# Designing a nanobody against a bacterial DUF433 protein

The target is a bacterial DUF433 domain-containing protein, or possibly one domain of it.

Target sequence: MSQPLLERITVNPAIFGGKPIIRGRRLAVEHILGMLAAGDTPETILQGYDWLEPADIQACLAFPTRQT

Starting nanobody (VHH): QVQLVESGGGSVQAGGSLRLSCAASGRTHILVSMAWFRQAPGKERENVAVIDLMYGNTYYAESVKGRFTISRDNAKNTVYLQMNSLKPEDTAVYYCAADNGEYDNPSIEEAYKYWGQGTQVTVSS

A model of the two together, with the target as the first chain:
């Protein structure tokens, strides 16, 4: 479900100045996207973050990054 | 995974300066924050300073504000603690630590997954 999926992406002004983060934690969408762009697979990313779920990575990929 | 090695500890007279280094190796790109903690004899380990690795935001314990500076060298995966105006109460084993972003508060010991062996700092009066 795209709606519950994107709800995994949150903002908190006290964390990274309100950049998009995952479920209120100190990991930004751009952390995940940067690792994927560098060639990490979702599986290897999940091995580095025992609290992260596969749907979190999918949420990062679905998150709109457009600027108007 | 990730291994952290501290260096730069030693003995110094009150008012002096030391610079600690922490070299990270292994799968370092998963790290979100790095921090210095310290433990004096008979006391609980306490946070001294934190730096987030992506954006460079820093945090300091009140007892060290204005005297200690945490910084990083991205080219070497190394974090530093510059300690100026040292006092005898700064005497402790200093630990480098790194987290993976699980906790929203990077100043608590429980947030940190990776720890160095510690380096002794002794400040004599």
């Amino acid at each position: 479900m795209s709606q519950p999926l994107l709800e995994r992406i949150t903002v908190n002004p006290a964390i990274f100045g309100g950049k998009p983060i995952i479920r209120g934690r100190r990991l930004a969408v751009e952390h995940i996207l940067g690792m994927l762009a560098a060639g990490d697979t979702p599986e290897t990313i999940l091995q580095g973050y025992d609290w992260l779920e596969p749907a979190d990575i999918q949420a990062c990929l679905a998150f709109p990054t457009r600027q108007t | 995974q990730v291994q952290l090695v501290e260096s730069g500890g030693g003995s110094v007279q009150a008012g002096g300066s030391l610079r600690l280094s922490c070299a990270a190796s292994g799968r370092t790109h998963i790290l979100v924050s790095m921090a210095w903690f310290r433990q004096a004899p008979g006391k609980e380990r306490e946070n001294v300073a934190v730096i987030d690795l992506m954006y460079g935001n820093t945090y300091y314990a009140e007892s060290v504000k204005g005297r200690f500076t945490i910084s990083r060298d991205n080219a070497k995966n190394t974090v530093y603690l510059q300690m100026n105006s040292l006092k005898p109460e700064d005497t402790a084993v200093y630990y480098c630590a790194a987290d993976n972003g699980e906790y929203d508060n990077p100043s608590i010991e429980e947030a940190y997954k990776y720890w160095g062996q510690g380096t002794q700092v002794t400040v004599s009066s």

The site spans helices and loops, mixing aromatic side chains (Phe16, His31, Tyr49, Trp51) with charged ones (Arg26, Glu30, Asp40, Asp50). The nanobody meets it with all three CDR loops. Numbering runs sequentially along each chain and follows no antibody scheme.

All the complexes here are modelled, and all the outcomes are predictions drawn from them. Each design adds binder mutations to the working design, the best so far, and is compared with it.

1. The binder bearing I30Y and D104L is predicted to underperform the starting design. In CDR1, Tyr30 keeps the isoleucine's contacts with target Gly48 and Tyr49 and extends to Met35 and Thr44, while Leu104 in CDR3 settles against target Ile15. However, binder Arg27 loses its hydrogen bond to target Thr44, and binder His29 leaves Met35, so the large ring may be displacing its neighbours.

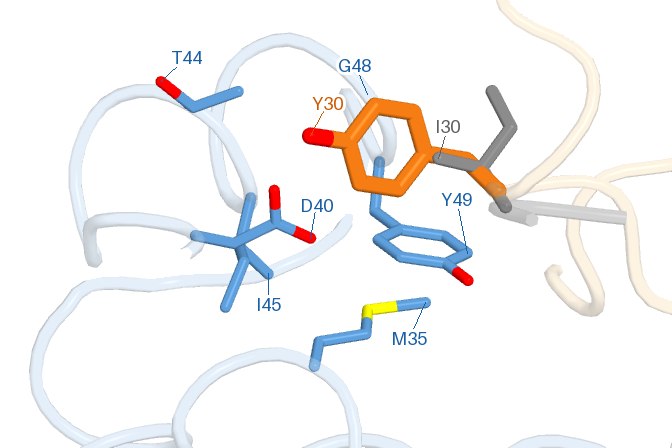
I30Y near target Met35, Thr44, Gly48 and Tyr49, with the old side chain gray, the new one orange and target residues blue. The close-ups each come from a single predicted structure, whose polar contacts are dashed; the discussion ignores those that don't recur across predictions.

2. If V32I, M54F and D104T are made, binding is likely to be poorer. Ile32 in CDR1 reaches beyond target Arg26 to Leu27 and His31, and Thr104 rests on target Ile15. In CDR2, Phe54 keeps the methionine's contact with target His31 but loses Glu30. These contacts do not clearly explain the decline.

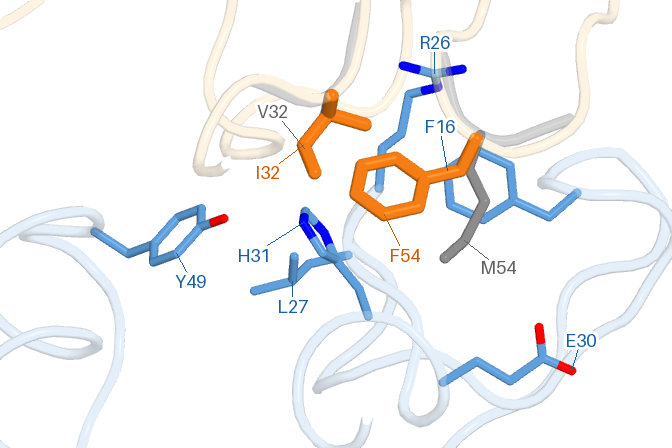
V32I and M54F beside target Arg26, Leu27, Glu30 and His31.

3. V32Y with E102A is expected to weaken binding greatly, and the binder can no longer be placed reliably. Val32 lies against target Arg26, where a tyrosine may not fit. Alanine at CDR3 position 102 removes a negative charge near target Asp50, but also most of the side chain that lies against Trp51.

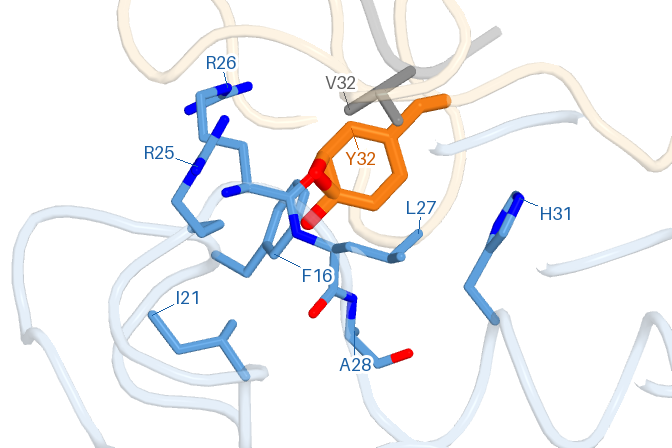
V32Y among target Phe16, Arg26, Leu27 and His31.

4. For the I30V, Y59Q and N100G variant, the predicted verdict is an impaired binder. Val30 keeps its backbone hydrogen bond to target Tyr49 but stops packing against Gly48 and Tyr49. Gly100 in CDR3 gives up the asparagine's hold on target Tyr49 and Trp51, while CDR2 position 59 has little contact to lose. Shortening both side chains around Tyr49 probably loosens this patch.

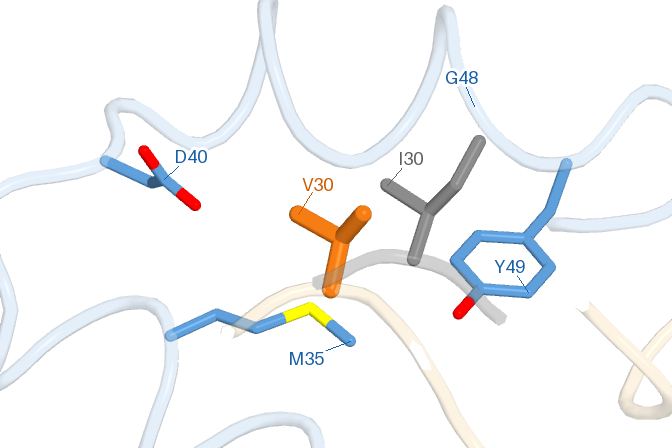
I30V near target Gly48 and Tyr49.

5. The binder bearing V32I, M54H and P106I is predicted to fall far short of the working design. The original side chains lie against target Arg26 (binder Val32 and Pro106) and target Glu30 and His31 (binder Met54). With no dependable model of the new complex, the cause stays open.

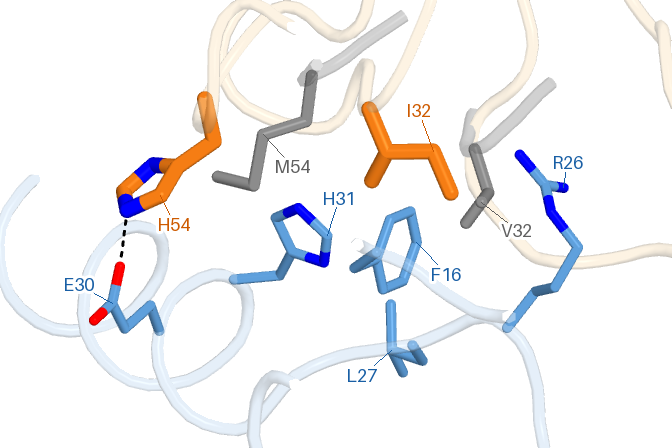
V32I and M54H beside target Arg26, Glu30 and His31.

6. If H29S and D104T are made, binding is likely to be better. Ser29 trades the histidine's contacts with target Met35 and Asp40 for a backbone hydrogen bond to target His31. Binder Arg27 now forms a salt bridge with Asp40 and leans on target Thr44, perhaps because serine leaves it room. Thr104 packs against target Ile15, a hydrophobic side chain that the aspartate only grazes. Both mutations enter the working design.

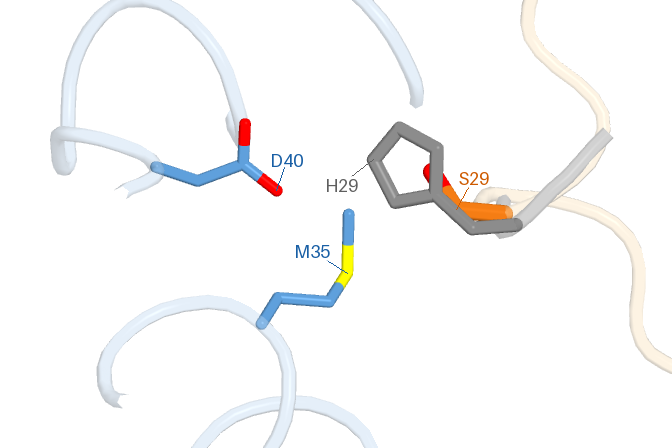
H29S next to target Met35 and Asp40.

7. Y59A, Y103D and T104V are expected to weaken binding sharply. Both tyrosines only brush target Arg26, and Asp103 gains a backbone hydrogen bond to it. But Val104 loses the threonine's packing against target Ile15, and binder Asn100 loses its backbone bond to target Trp51. The mutations may disturb the shape of CDR3.

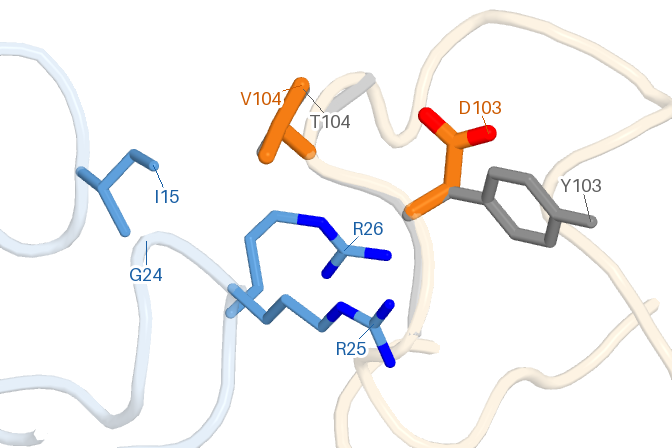
T104V and Y103D near target Ile15, Gly24, Arg25 and Arg26.

8. For the D52E and P106I variant, the prediction is an improved binder. Glu52 in CDR2 stays against target Phe16 and adds a salt bridge to target Arg26, plausibly because its extra methylene brings the carboxylate within reach. Ile106 in CDR3 covers that arginine as the proline does. Although binder Glu102 loses a backbone hydrogen bond to target Arg25, both mutations are carried forward.

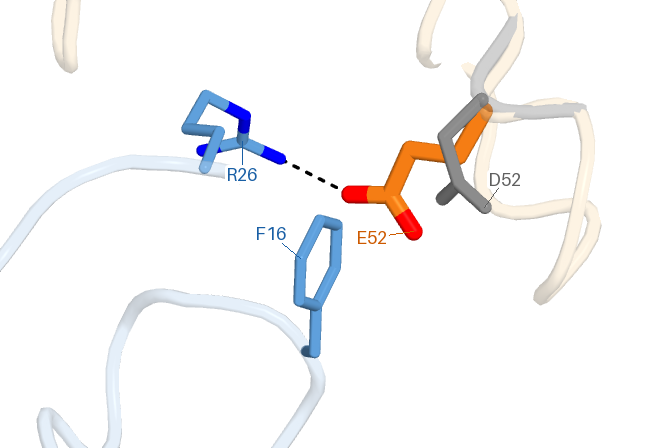
D52E with target Phe16 and Arg26.

9. The binder bearing Y55I, N100R and T104I is predicted to underperform the working design by a wide margin. Ile55 in CDR2 still touches target Phe16 and Lys19 but loses Ala28 and the tyrosine's hydrogen bond to Glu30. Arg100 bonds to target Gly48 and Tyr49 in place of Trp51, and Ile104 only skims target Ile15. Binder Arg27 and Ser29 also lose hydrogen bonds, so the cost may be spread over all three loops.

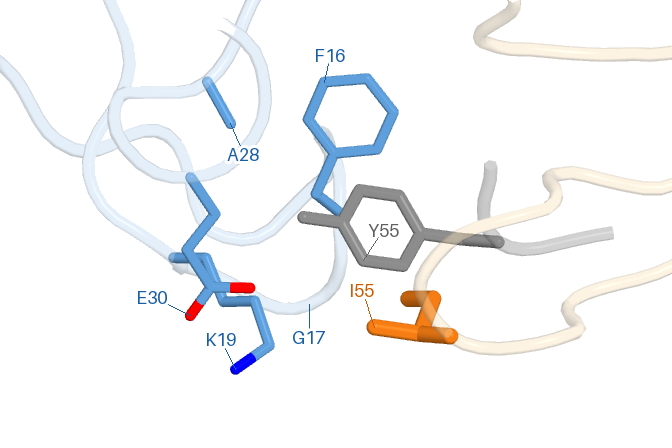
Y55I beside target Phe16, Lys19, Ala28 and Glu30.

10. If T28P, S33D and M54N are made, binding is likely to improve. Where Ser33 in CDR1 has no lasting contact, Asp33 forms a salt bridge with target Arg26, joining binder Glu52. Asn54 swaps the methionine's packing for a hydrogen bond to target His31. Pro28 makes no stable contact, though it may stiffen CDR1. Binder Gln1 and Asn100 also gain hydrogen bonds to the target backbone at Gln47 and Gly48. All three mutations join the working design.

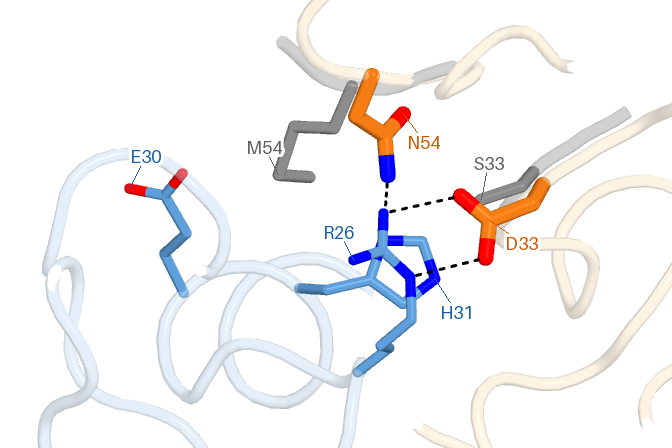
M54N and S33D with target Arg26, Glu30 and His31.

11. R27L with E102D is expected to weaken binding severely, and no trustworthy pose emerges. Leucine cannot reproduce the arginine's salt bridge to target Asp40 or its hydrogen bond to the Thr44 backbone. Asp102 keeps the charge that is unwelcome beside target Asp50 and offers less side chain to Trp51.

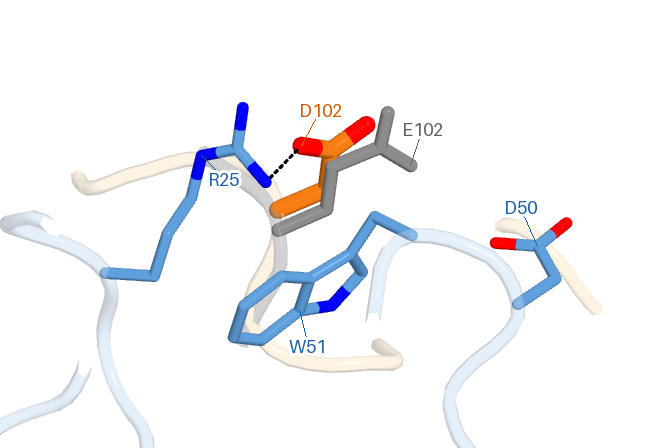
E102D near target Arg25, Asp50 and Trp51.

12. For the D33E, E102D and I106T variant, the computed verdict is a greatly impaired binder whose placement is uncertain. Two partners of target Arg26 change at once, as the acid at binder position 33 lengthens and the side chain at 106 becomes smaller and more polar. E102D recurs from design 11, which makes it a suspect without isolating it.

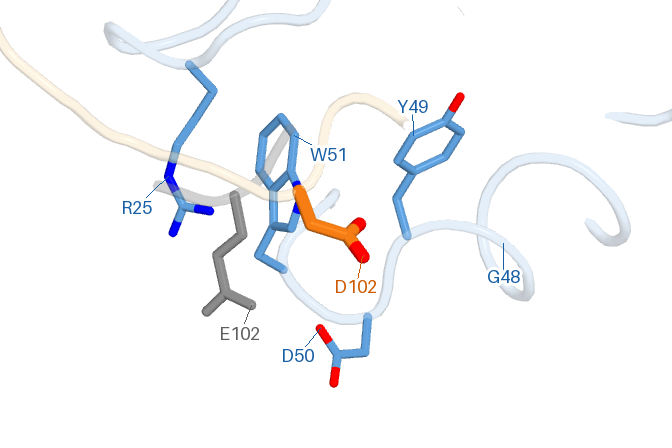
E102D beside target Tyr49, Asp50 and Trp51.

13. The binder bearing S29Q, E52V and N100F is predicted to do far worse than the working design, and it finds no convincing pose. Val52 cannot form the salt bridge to target Arg26, and Phe100 lacks the amide that bonds to target Gly48. Gln29 may also crowd the spot where serine approaches target His31.

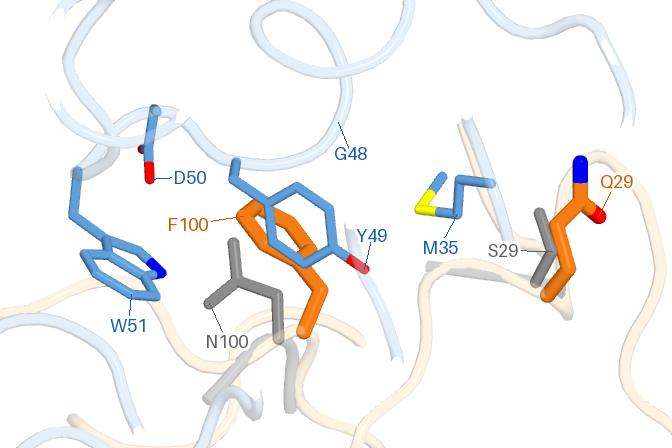
N100F and S29Q laid onto the earlier design's pose, near target Met35, Gly48, Tyr49 and Trp51.

14. If E52D, N54F and I106P are made, binding is likely to be poorer. Two of these undo design 8, and while Pro106 still lies against target Arg26, Asp52 loses the salt bridge, supporting the idea that reach matters. Phe54 packs against target Glu30 and His31 without the asparagine's hydrogen bond. The bridge from binder Arg27 to target Asp40 also goes.

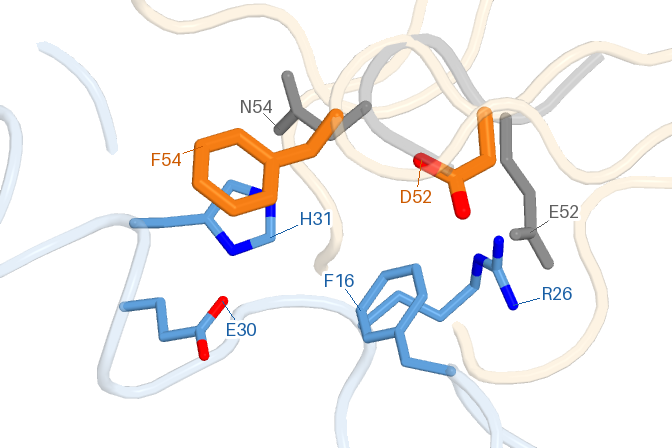
E52D and N54F with target Phe16, Arg26, Glu30 and His31.

15. S29I, N54T and N100A are expected to weaken binding greatly. The modelled complex is too uncertain to read, but all three original residues make hydrogen bonds, Ser29 and Asn54 to target His31 and Asn100 to target Gly48 and Trp51. Removing both amides and adding bulk at position 29 plausibly disrupts them.

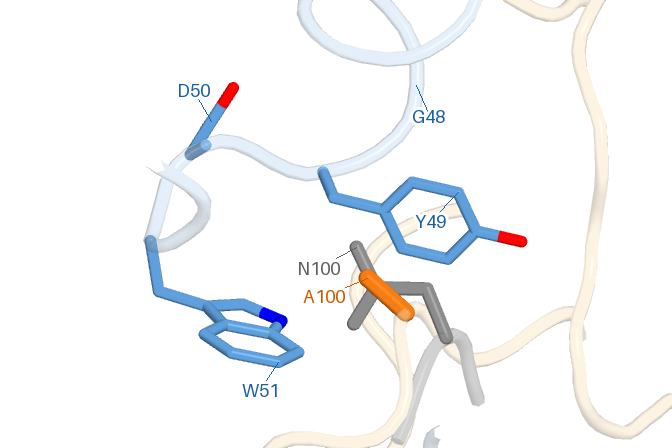
N100A near target Gly48, Tyr49 and Trp51.

16. For the Y55H and I106Y variant, the prediction is a much poorer binder. His55 retains target Phe16 but loses Lys19 and Glu30, hydrogen bond included. Tyr106 still rests against target Arg26, so the contacts point to the shorter ring at position 55, though bulk at 106 could contribute.

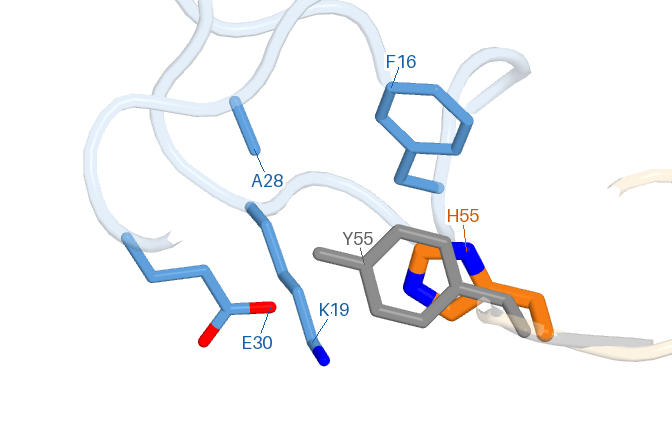
Y55H beside target Phe16, Lys19 and Glu30.

17. The binder bearing I30V and Y55F is predicted to fall far below the working design. Phe55 preserves the ring's packing but lacks the hydroxyl that bonds to target Glu30, which binder Asn54 now engages. Val30 loses its grip on target Gly48 and Tyr49, and binder Gln1, Arg27 and Ser29 lose hydrogen bonds. Either small deletion, or both, could be responsible.

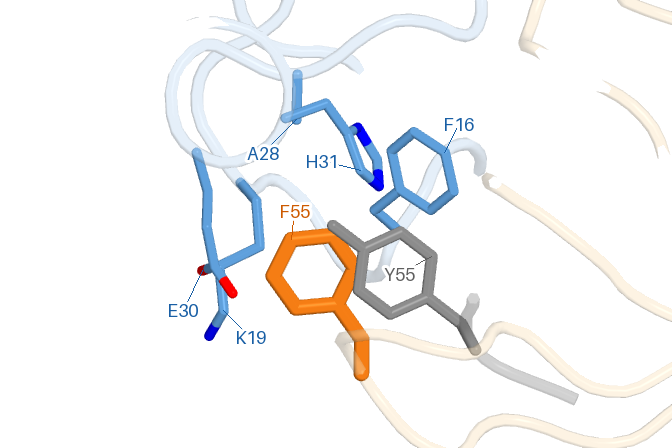
Y55F among target Phe16, Lys19, Ala28 and Glu30.

The best overall is design 10, which carries T28P, H29S, S33D, D52E, M54N, D104T and P106I. It is predicted to bind far better than the start, and its interface is modelled with confidence.

Final sequence: QVQLVESGGGSVQAGGSLRLSCAASGRPSILVDMAWFRQAPGKERENVAVIELNYGNTYYAESVKGRFTISRDNAKNTVYLQMNSLKPEDTAVYYCAADNGEYTNISIEEAYKYWGQGTQVTVSS

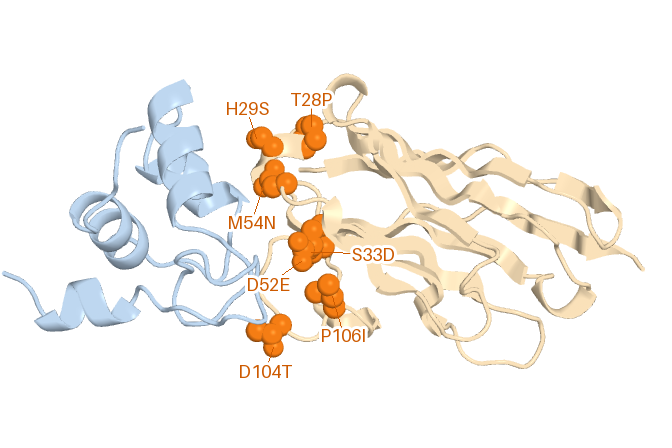
The final complex, with the target pale blue, the binder pale orange and the side chains that differ from the start as orange spheres.

No mutation is tested alone, so the target's preferences are inferences. The predictions favor surrounding target Arg26 with acids that reach it (binder Asp33 and Glu52) and aliphatic side chains that pack against it (binder Val32 and Ile106). They favor compact polar residues, binder Ser29 and Asn54, at target His31, and a tyrosine at 55, with its ring against target Phe16 and Lys19 and its hydroxyl on Glu30. Binder Ile30 and Asn100 hold the target loop around Tyr49, and binder Thr104 covers target Ile15. Binder Arg27 and Lys113 supply positive partners for target Asp40 and Asp50.

The predictions disfavor designs that replace binder Arg27, Ile30, Tyr55 or Asn100, or that put aromatic rings at 32 or 54. The same goes for those that shorten Glu102, even though it sits near a like charge. Conservative swaps deserve caution too, since side-chain length and a well-placed polar group appear to matter more here than added bulk.